Biochemist: The target is a luciferase-like domain-containing protein from Chloroflexota: MLPLGFCLPTFGVRYVELRSAALAAESLGCDSLWVWDHYVSWNDPREAVLEGWTTLAGLAEATRSIRLGPLVANNTNRHPARLAKVAATLHELAAGRLELGLGAGGLAAEQIPFGIDQGDRASRTGRLEEALQIIPALWTGEPVDFAGQHYQLSGAIASPRLDTPPRIIVGGRSPALTRLAARYAGGLNLQWRFRDNFSQLLTILEATLADVGRSRADFDLSIYAYWHDLAEAPDATLETWANLGFNRAIVMMPLPLPIKALQRLLR

The starting minibinder is: MVTPEEYEKAEEEFKQAVKNAGSDLPEDLKEAVEEGEELLDILHMMFYFEEKLGKQVKEEKKAAYLQKVLNIKNAIKDYKEKTK

In silico complex, binder last:
């Protein structure tokens, strides 16, 4: 069976609900656990939305073995050096279980009210390209100089060094983001809802990996879907995704988790 | 109230407009297409939350998101007519 991770929606939920779901996911043998990086609900700006990285720290302390991370961290929400530091700290807290989903951003309705300049599409792609170089460089613990179009570092040292750093997974649905994942990241996350583009994007992925001399076998290709996409025919759906070349699935789950259905699926 | 049928029709028309436009869109319209796809995903989630999870969704937000999708679709079609 294709490995199955859970993404937990963070709109209108309390931490205790997320913690209970994380413990249940681990007990069920779930492959990985993910949260959103949103500051406000697109449904109701007045409902509670917990900050994603702080929430993950609590979930990492509550769990023992499940891998976890954001799916995805919005690159425009914070400087990549700050993100590298936050991720390194969480990775240590989690005893090496962090995986970093990272996206270019671009949800202006959420970010503008918070005073976050998301830039235009081209600048967000360029920022992500530079972040994908800066973050692993800082994780070496060596001094980092970087003279980019968007970011500049001068002798930055970010201890502790990470001997086994988090895998970085780019989330996106464009040729440009697919090329960035293939060049600089450990994986690519694609959304099942946008599968009309998969043939194009997977061709670009394979061509770019080959061009930079990277093996497809060392690259994590994951599918993001909703529980509804899976629940009607889970075995057949997971087989379909495996046959498309995905290495794992991550499914946005209802809360509370559908425990009986998951027990049957993950038996 | 926005119905699931109205959402499904808007999604189909949006996808067809993007497909008909091909790869020659200017950058501002490419940005708009990505925004429209995100709004359609949000609308899908709102109907799923409402139907399957019993979560109350804001009808004015559904209507606003759908209207923005329709506006983007029309902008794509208008661009193609002008460059025909």
């Amino acid at each position: 069976m294709l490995p199955l991770g859970f993404c937990l929606p963070t709109f209108g939920v309390r931490y205790v609900e997320l913690r209970s779901a994380a413990l249940a996911a681990e007990s069920l043998g779930c492959d990985s656990l993910w949260v959103w990086d949103h500051y406000v609900s697109w449904n109701d700006p007045r409902e509670a939305v917990l900050e994603g990285w702080t929430t993950l720290a609590g979930l990492a302390e509550a769990t023992r073995s499940i891998r976890l991370g954001p799916l995805v961290a919005n690159n425009t929400n914070r400087h990549p050096a700050r993100l590298a530091k936050v991720a390194a700290t969480l990775h240590e807290l989690a005893a090496g279980r962090l995986e970093l989903g990272l996206g270019a951003g671009g949800l202006a309705a959420e970010q503008i009210p918070f005073g976050i300049d998301q830039g235009d599409r081209a600048s967000r792609t360029g920022r992500l390209e530079e972040a994908l170089q800066i973050i692993p460089a800082l994780w070496t613990g060596e001094p980092v100089d970087f003279a980019g179009q968007h970011y500049q570092l001068s002798g930055a040292i970010a201890s502790p060094r990470l001997d086994t750093p988090p895998r970085i997974i780019v989330g996106g649905r464009s040729p440009a983001l697919t090329r960035l994942a293939a060049r600089y990241a450990g994986g690519l996350n694609l959304q099942w809802r946008f599968r009309d583009n998969f043939s194009q994007l997977l061709t670009i992925l394979e061509a770019t990996l080959a061009d930079v001399g990277r093996s497809r076998a060392d690259f994590d290709l994951s599918i993001y879907a909703y529980w509804h996409d899976l629940a009607e025919a889970p075995d057949a759906t997971l087989e379909t995704w495996a046959n498309l070349g995905f290495n794992r699935a991550i499914v946005m789950m209802p809360l509370p988790l559908p425990i009986k259905a998951l027990q049957r699926l993950l038996r | 109230m926005v119905t699931p049928e109205e959402y499904e029709k808007a999604e189909e028309e949006f996808k067809q407009a993007v497909k008909n436009a091909g790869s020659d869109l200017p950058e501002d319209l490419k940005e708009a297409v990505e925004e429209g796809e995100e709004l359609l995903d949000i609308l899908h989630m709102m109907f799923y939350f409402e139907e399957k999870l019993g979560k109350q969704v804001k009808e004015e937000k559904k209507a606003a998101y759908l209207q923005k999708v329709l506006n983007i679709k029309n902008a794509i079609k208008d661009y193609k007519e002008k460059t025909k």

Structural biologist: Every structure here, and every gain, loss or tie in binding, is computed rather than measured.

Biochemist: The binder's His44 hydrogen-bonds to target Arg193 and touches Tyr226, while its Tyr48 rests on target His228. After His44Asp and Tyr48Asn, is predicted binding up, down or flat?

Structural biologist: Flat, so the start remains the incumbent. The binder shifts, with Asp44 forming a salt bridge to target Arg193 and Asn48 meeting target Tyr226. Binder Tyr7 and Glu11 lose that arginine, so gains and losses may cancel.

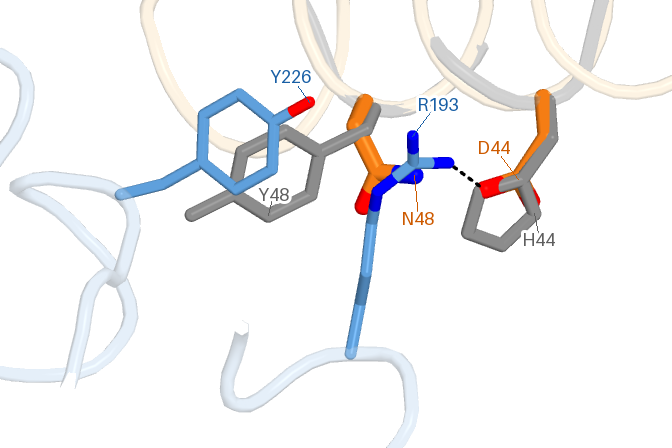
His44Asp and Tyr48Asn by target Arg193 and Tyr226, with old side chains overlaid in gray, new ones orange and target residues blue. Each close-up shows one of several predicted models, with close polar atoms joined by dashes; the text goes by what most predictions agree on, which may be fewer bonds.

Biochemist: Binder Glu11, Glu31 and Lys58 pair with target Arg193, Arg124 and Asp44, respectively. Is binding predicted to be better with Glu11Tyr, Glu31Asp, Tyr48Thr and Lys58Asp?

Structural biologist: No, far worse, with no reliable placement on the target. Disturbing several salt bridges and putting an acid beside target Asp44 could both contribute.

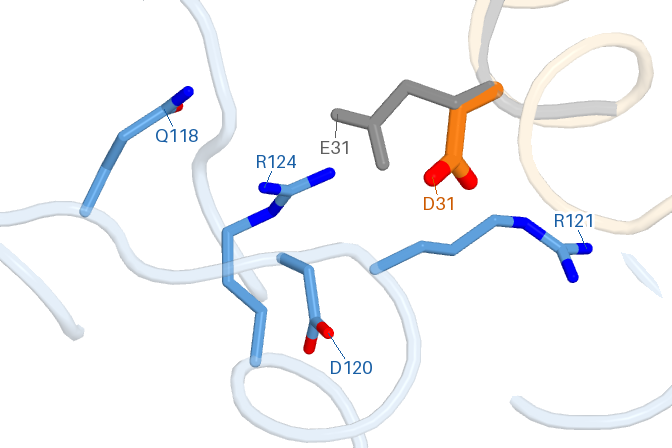
Glu31Asp, overlaid on the earlier pose, near target Asp120, Arg121 and Arg124.

Biochemist: Binder Glu34 pairs with target Arg121, and binder Lys58 contacts target Asn43 and Asp44. Is the Glu34Met, Lys58Asn design expected to bind more tightly than the incumbent?

Structural biologist: Yes, more tightly, and it takes over. Met34 lies against target Arg121 and Arg124, while Asn58 keeps a backbone hydrogen bond to target Asn43. Methionine may suit the arginines' hydrocarbon stems, though this design doesn't separate the two edits.

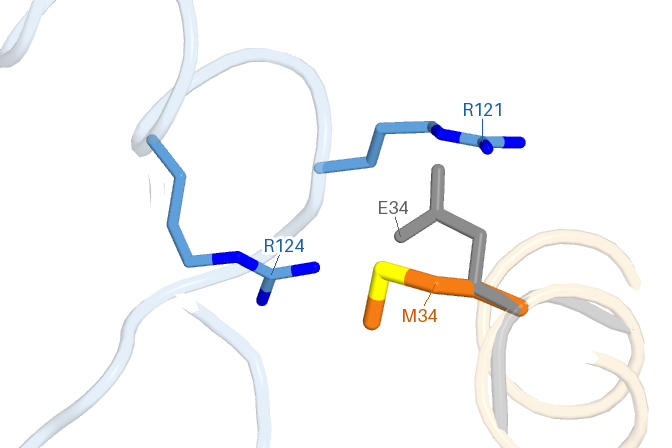
Glu34Met beside target Arg121 and Arg124, with the old binder overlaid on the new pose.

Biochemist: Binder Glu27 now sits near the like-charged target Asp120, and binder Glu38 grazes the target loop around Leu107. Suppose we introduce Glu27Asp and Glu38Asp. Is binding predicted to drop?

Structural biologist: No, it's predicted to stay level, and neither edit is kept. Asp27 has no lasting contact. Asp38 gains a salt bridge to target Arg173 as binder Asp41 loses its own, perhaps an even trade.

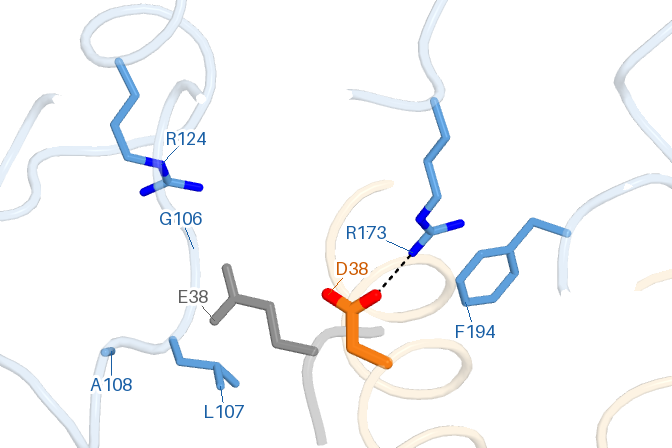
Glu38Asp near target Leu107, Arg173 and Phe194.

Biochemist: Binder Asp41 bridges target Arg173 and Arg193, while binder Ile42 and Leu53 touch target Trp42 and Pro254, respectively. Which way does predicted binding go with Glu27Leu, Asp41Ser, Ile42Leu and Leu53Gln?

Structural biologist: Sharply down. Leu42 and Gln53 keep those partners, but Leu27 finds no steady one and Ser41 only brushes target Arg193 and Phe194. Binder His44 and Tyr48 also lose hydrogen bonds, suggesting that the binder's second helix sits less snugly.

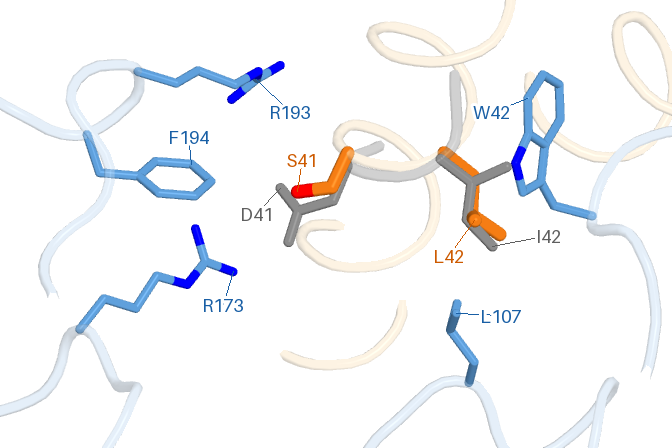
Asp41Ser and Ile42Leu among target Trp42, Arg173, Arg193 and Phe194.

Biochemist: Binder Tyr48 nestles against target Tyr226, His228 and Met252, and binder Lys55 pairs with target Glu47. Do Glu11Phe, Ile42Lys, Tyr48His and Lys55Pro give better modelled binding?

Structural biologist: No, much worse, and no convincing complex emerges. Placing a charge against target Trp42 while removing two salt-bridging side chains is a plausible cause.

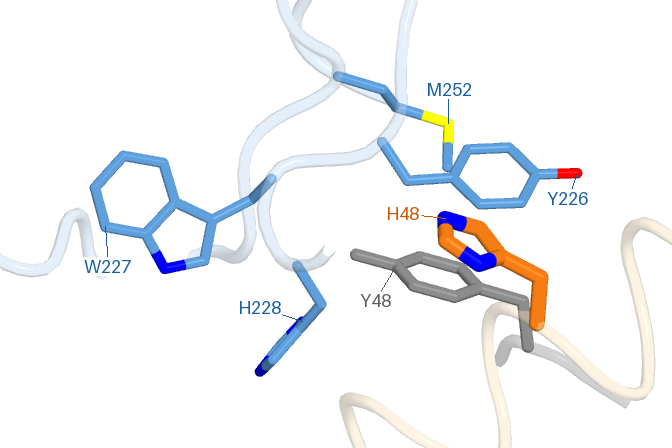
Tyr48His, overlaid on the earlier pose, near target Tyr226, His228 and Met252.

Biochemist: Asp41Asn alone removes the binder's charge between target Arg173 and Arg193. Is the computed grip tighter than the incumbent's?

Structural biologist: Yes, tighter, and the edit is carried forward. Asn41 hydrogen-bonds to target Arg193 and leans on Phe194, while binder Glu38 regains its salt bridge to target Arg173. A neutral amide probably costs less than a carboxylate to shield from water beside an aromatic ring.

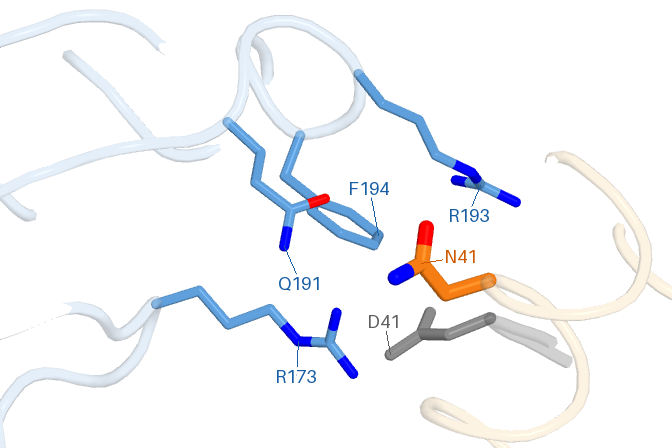
Asp41Asn among target Arg173, Gln191, Arg193 and Phe194.

Biochemist: Binder Met34 rests on target Arg121. If Met34Glu restores the original residue, is binding predicted to drop?

Structural biologist: Yes, it's predicted to drop, so methionine stays. Glu34 forms salt bridges with target Arg121 and Arg124, so its own contacts don't explain the decline. The loss of binder Tyr48's hydrogen bond to the backbone of target His228 might matter.

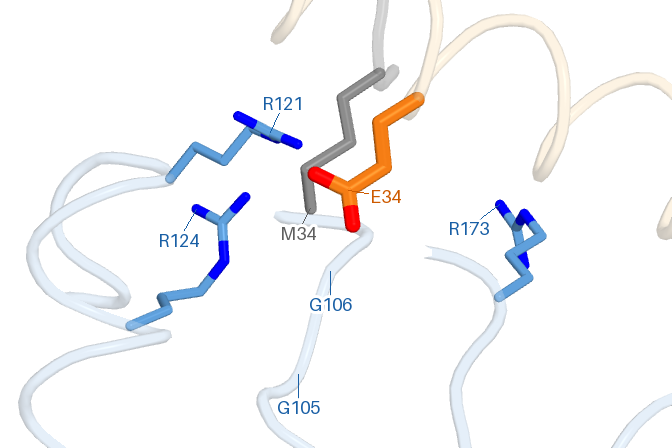
Met34Glu near target Arg121, Arg124 and Arg173.

Biochemist: Binder Glu38 pairs with target Arg173, and the binder's Gln56 and Asn58 contact target Asn43 and Asp44. After Glu38Phe, Asn41Thr, Gln56Ser and Asn58Tyr, is predicted binding up, down or flat?

Structural biologist: Far down, with no dependable docking arrangement. Bulky rings may fit poorly at these polar sites, but no single edit can be blamed.

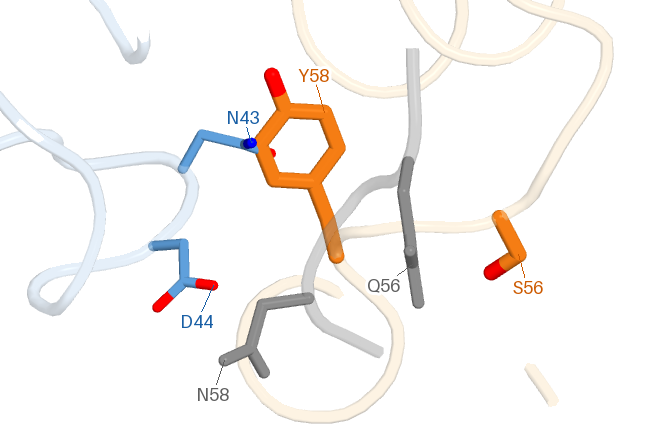
Asn58Tyr and Gln56Ser, overlaid on the earlier pose, near target Asn43 and Asp44.

Biochemist: Asn41Glu replaces the binder's amide against target Arg193 and Phe194. Is binding predicted to be better?

Structural biologist: No, worse. Glu41 still touches target Phe194 and pairs with Arg173, but binder Glu38 loses that pairing. Both acids fare worse than asparagine here, possibly because they compete with Glu38 for one arginine.

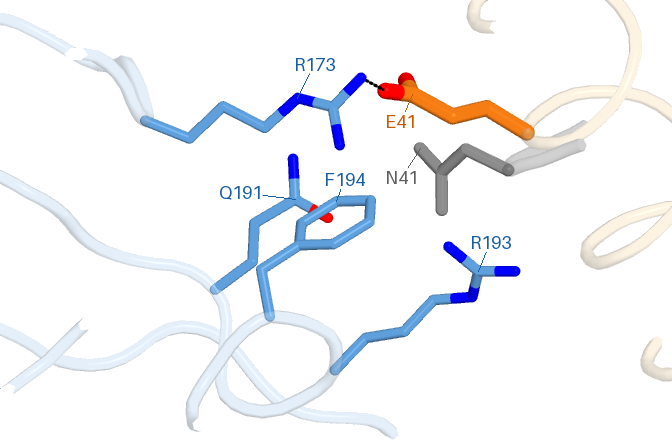
Asn41Glu among target Arg173, Gln191, Arg193 and Phe194.

Biochemist: Binder Met45 sits among target Trp36, Trp42, Tyr226 and Met252, while binder Glu37 skims target Arg173. Is a design with Glu11Pro, Glu37Phe, Met45Glu and Lys55Glu expected to bind more tightly than the incumbent?

Structural biologist: No, far less tightly, and its position is uncertain. Glu45 would bring charge into a hydrophobic pocket, Glu55 could repel target Glu47, and proline may disrupt the binder's first helix.

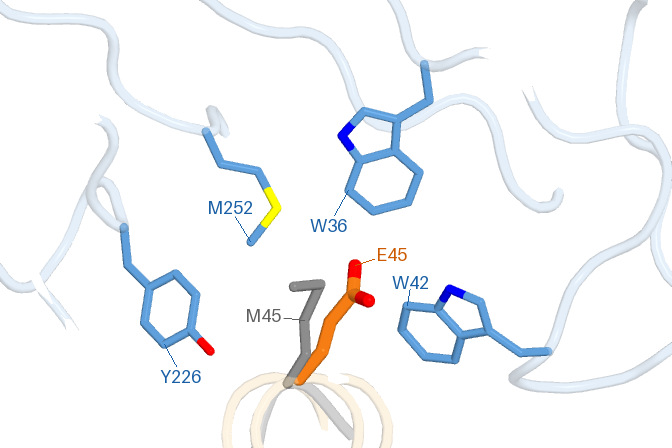
Met45Glu, overlaid on the earlier pose, among target Trp36, Trp42, Tyr226 and Met252.

Biochemist: Binder Leu40 hardly reaches target Arg193, binder Ile42 touches target Trp42 and Leu107, and binder Lys61 rests on target Pro45. Assume Met34Glu, Leu40Asp, Ile42Val and Lys61Gln come together. Is binding predicted to drop?

Structural biologist: No, it's predicted to rise, making this the incumbent. Asp40 pairs with target Arg193 and Glu34 with target Arg124. Val42 keeps both neighbours, Gln61 makes only glancing contact, and binder Glu38 and Leu39 settle against target Leu107. Since Met34Glu alone is unfavorable, the gain presumably depends on its companions, perhaps Asp40's salt bridge or closer packing around the smaller valine.

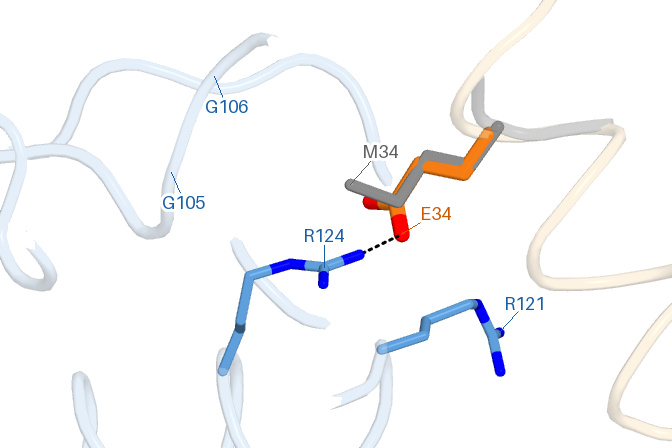
Met34Glu near target Gly105, Gly106, Arg121 and Arg124.

Biochemist: Binder Gln61 only grazes target Trp42, Asn43 and Pro45. Does computed binding go up, go down or stay flat after Gln61Asn?

Structural biologist: Steeply down, with no trustworthy pose. Such light contacts don't explain it. Asparagine suits helices less well than glutamine, so it may unsettle the binder's third helix.

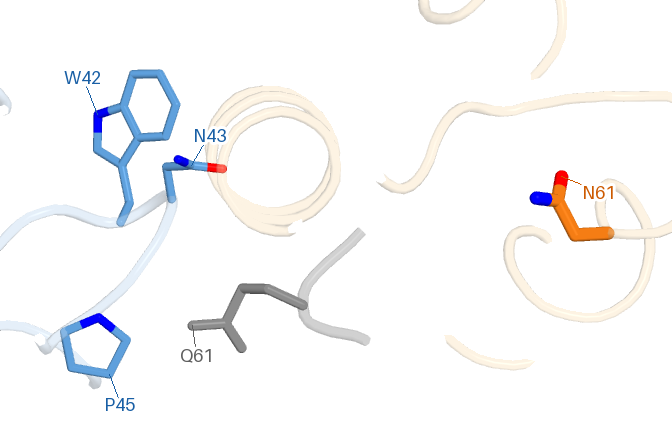
Gln61Asn, overlaid on the earlier pose, near target Trp42, Asn43 and Pro45.

Biochemist: Binder Glu31, Glu37 and Asn41 contact target Arg124, Arg173 and Phe194, respectively, and binder Phe49 lies against target Trp36, Trp42 and Met252. Is predicted binding better with Glu31Asp, Glu37Arg, Asn41Gln and Phe49Leu?

Structural biologist: No, far worse. Arg37 stays with target Arg173 and Gln41 hydrogen-bonds to target Gln191, but Leu49 loses the tryptophans. Asp31 pairs with target Arg121 yet sits near the like-charged Asp120. Lost aromatic packing and charge repulsion are likely contributors.

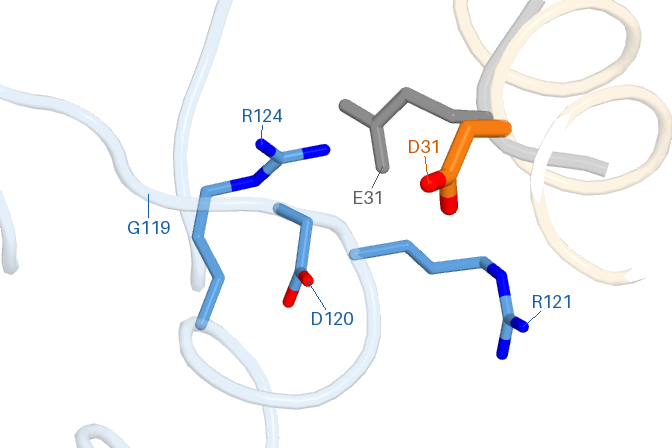
Glu31Asp near target Asp120, Arg121 and Arg124.

Biochemist: Binder Met46, Asn58 and Tyr65 hold the target loop at Trp42 and Asn43, and binder Tyr48 hydrogen-bonds to target His228. Are Met46Thr, Tyr48Ser, Asn58His and Tyr65Phe predicted to tighten binding?

Structural biologist: No, they're predicted to loosen it greatly, leaving no credible placement. Smaller side chains at 46 and 48 probably sacrifice packing, and Phe65 lacks the hydroxyl that bonds to target Trp42's backbone.

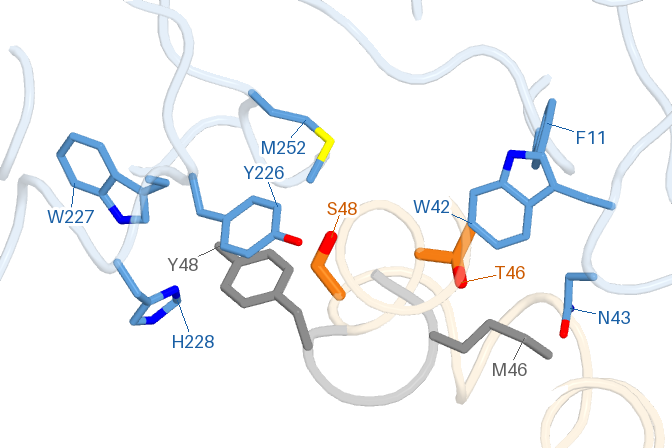
Tyr48Ser and Met46Thr, overlaid on the earlier pose, near target Trp42, Asn43, Tyr226 and His228.

Biochemist: Binder Tyr7 hydrogen-bonds to target Arg193, and binder Glu31 engages target Arg121 and Arg124. With Tyr7Asp and Glu31Arg, is binding predicted to drop?

Structural biologist: Yes, it's predicted to drop. Arg31 pairs with target Asp120, but Asp7 has no stable partner and binder Glu34 loses its salt bridge to target Arg124. The new pairing apparently doesn't repay the losses.

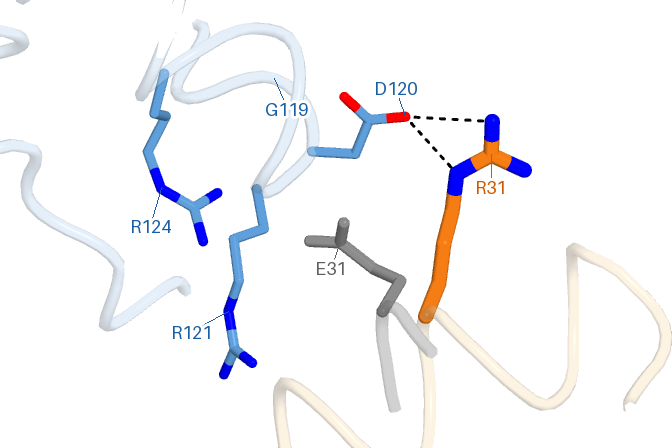
Glu31Arg near target Asp120, Arg121 and Arg124.

Biochemist: Which design comes out best overall?

Structural biologist: The one carrying Leu40Asp, Asp41Asn, Ile42Val, Lys58Asn and Lys61Gln, with position 34 back at glutamate. It's predicted to bind far better than the start: MVTPEEYEKAEEEFKQAVKNAGSDLPEDLKEAVEEGEELDNVLHMMFYFEEKLGKQVNEEQKAAYLQKVLNIKNAIKDYKEKTK

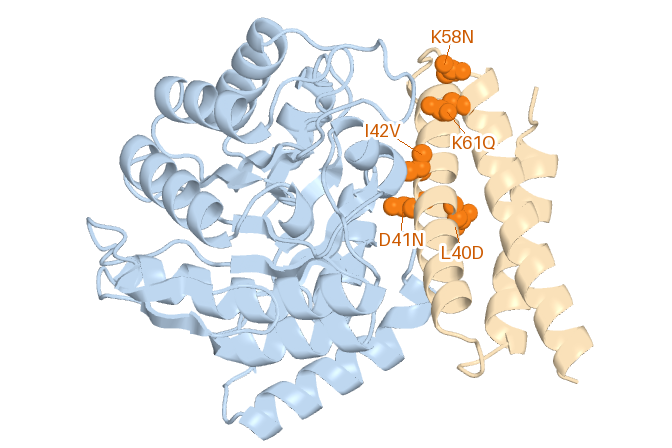
The final complex, with the target pale blue, the binder pale orange and side chains that differ from the start as orange spheres.

Biochemist: What does this target want from a binder?

Structural biologist: The predictions favor a helix with an acidic stretch followed by a hydrophobic one. Binder Glu31, Glu34, Glu38 and Asp40 meet target Arg121, Arg124, Arg173 and Arg193, with binder Tyr7 and Glu11 also holding the last. More acid isn't always preferred: in single edits, methionine beats glutamate at 34, and asparagine beats both acids at 41, beside target Phe194.

Farther along, binder Val42, Met45, Met46 and Phe49 cover the patch around target Trp42, while binder His44 and Tyr48 supply rings and hydrogen bonds at target Tyr226 and His228. Binder Asn58 and Tyr65 secure the target's Trp42–Asn43 loop.

The predictions argue against acids at binder position 41 and asparagine at 61. They also disfavor charges at 42 or 45, a smaller side chain at 49, and shortening or reversing the charge of Glu31, though those warnings rest on designs with several edits at once.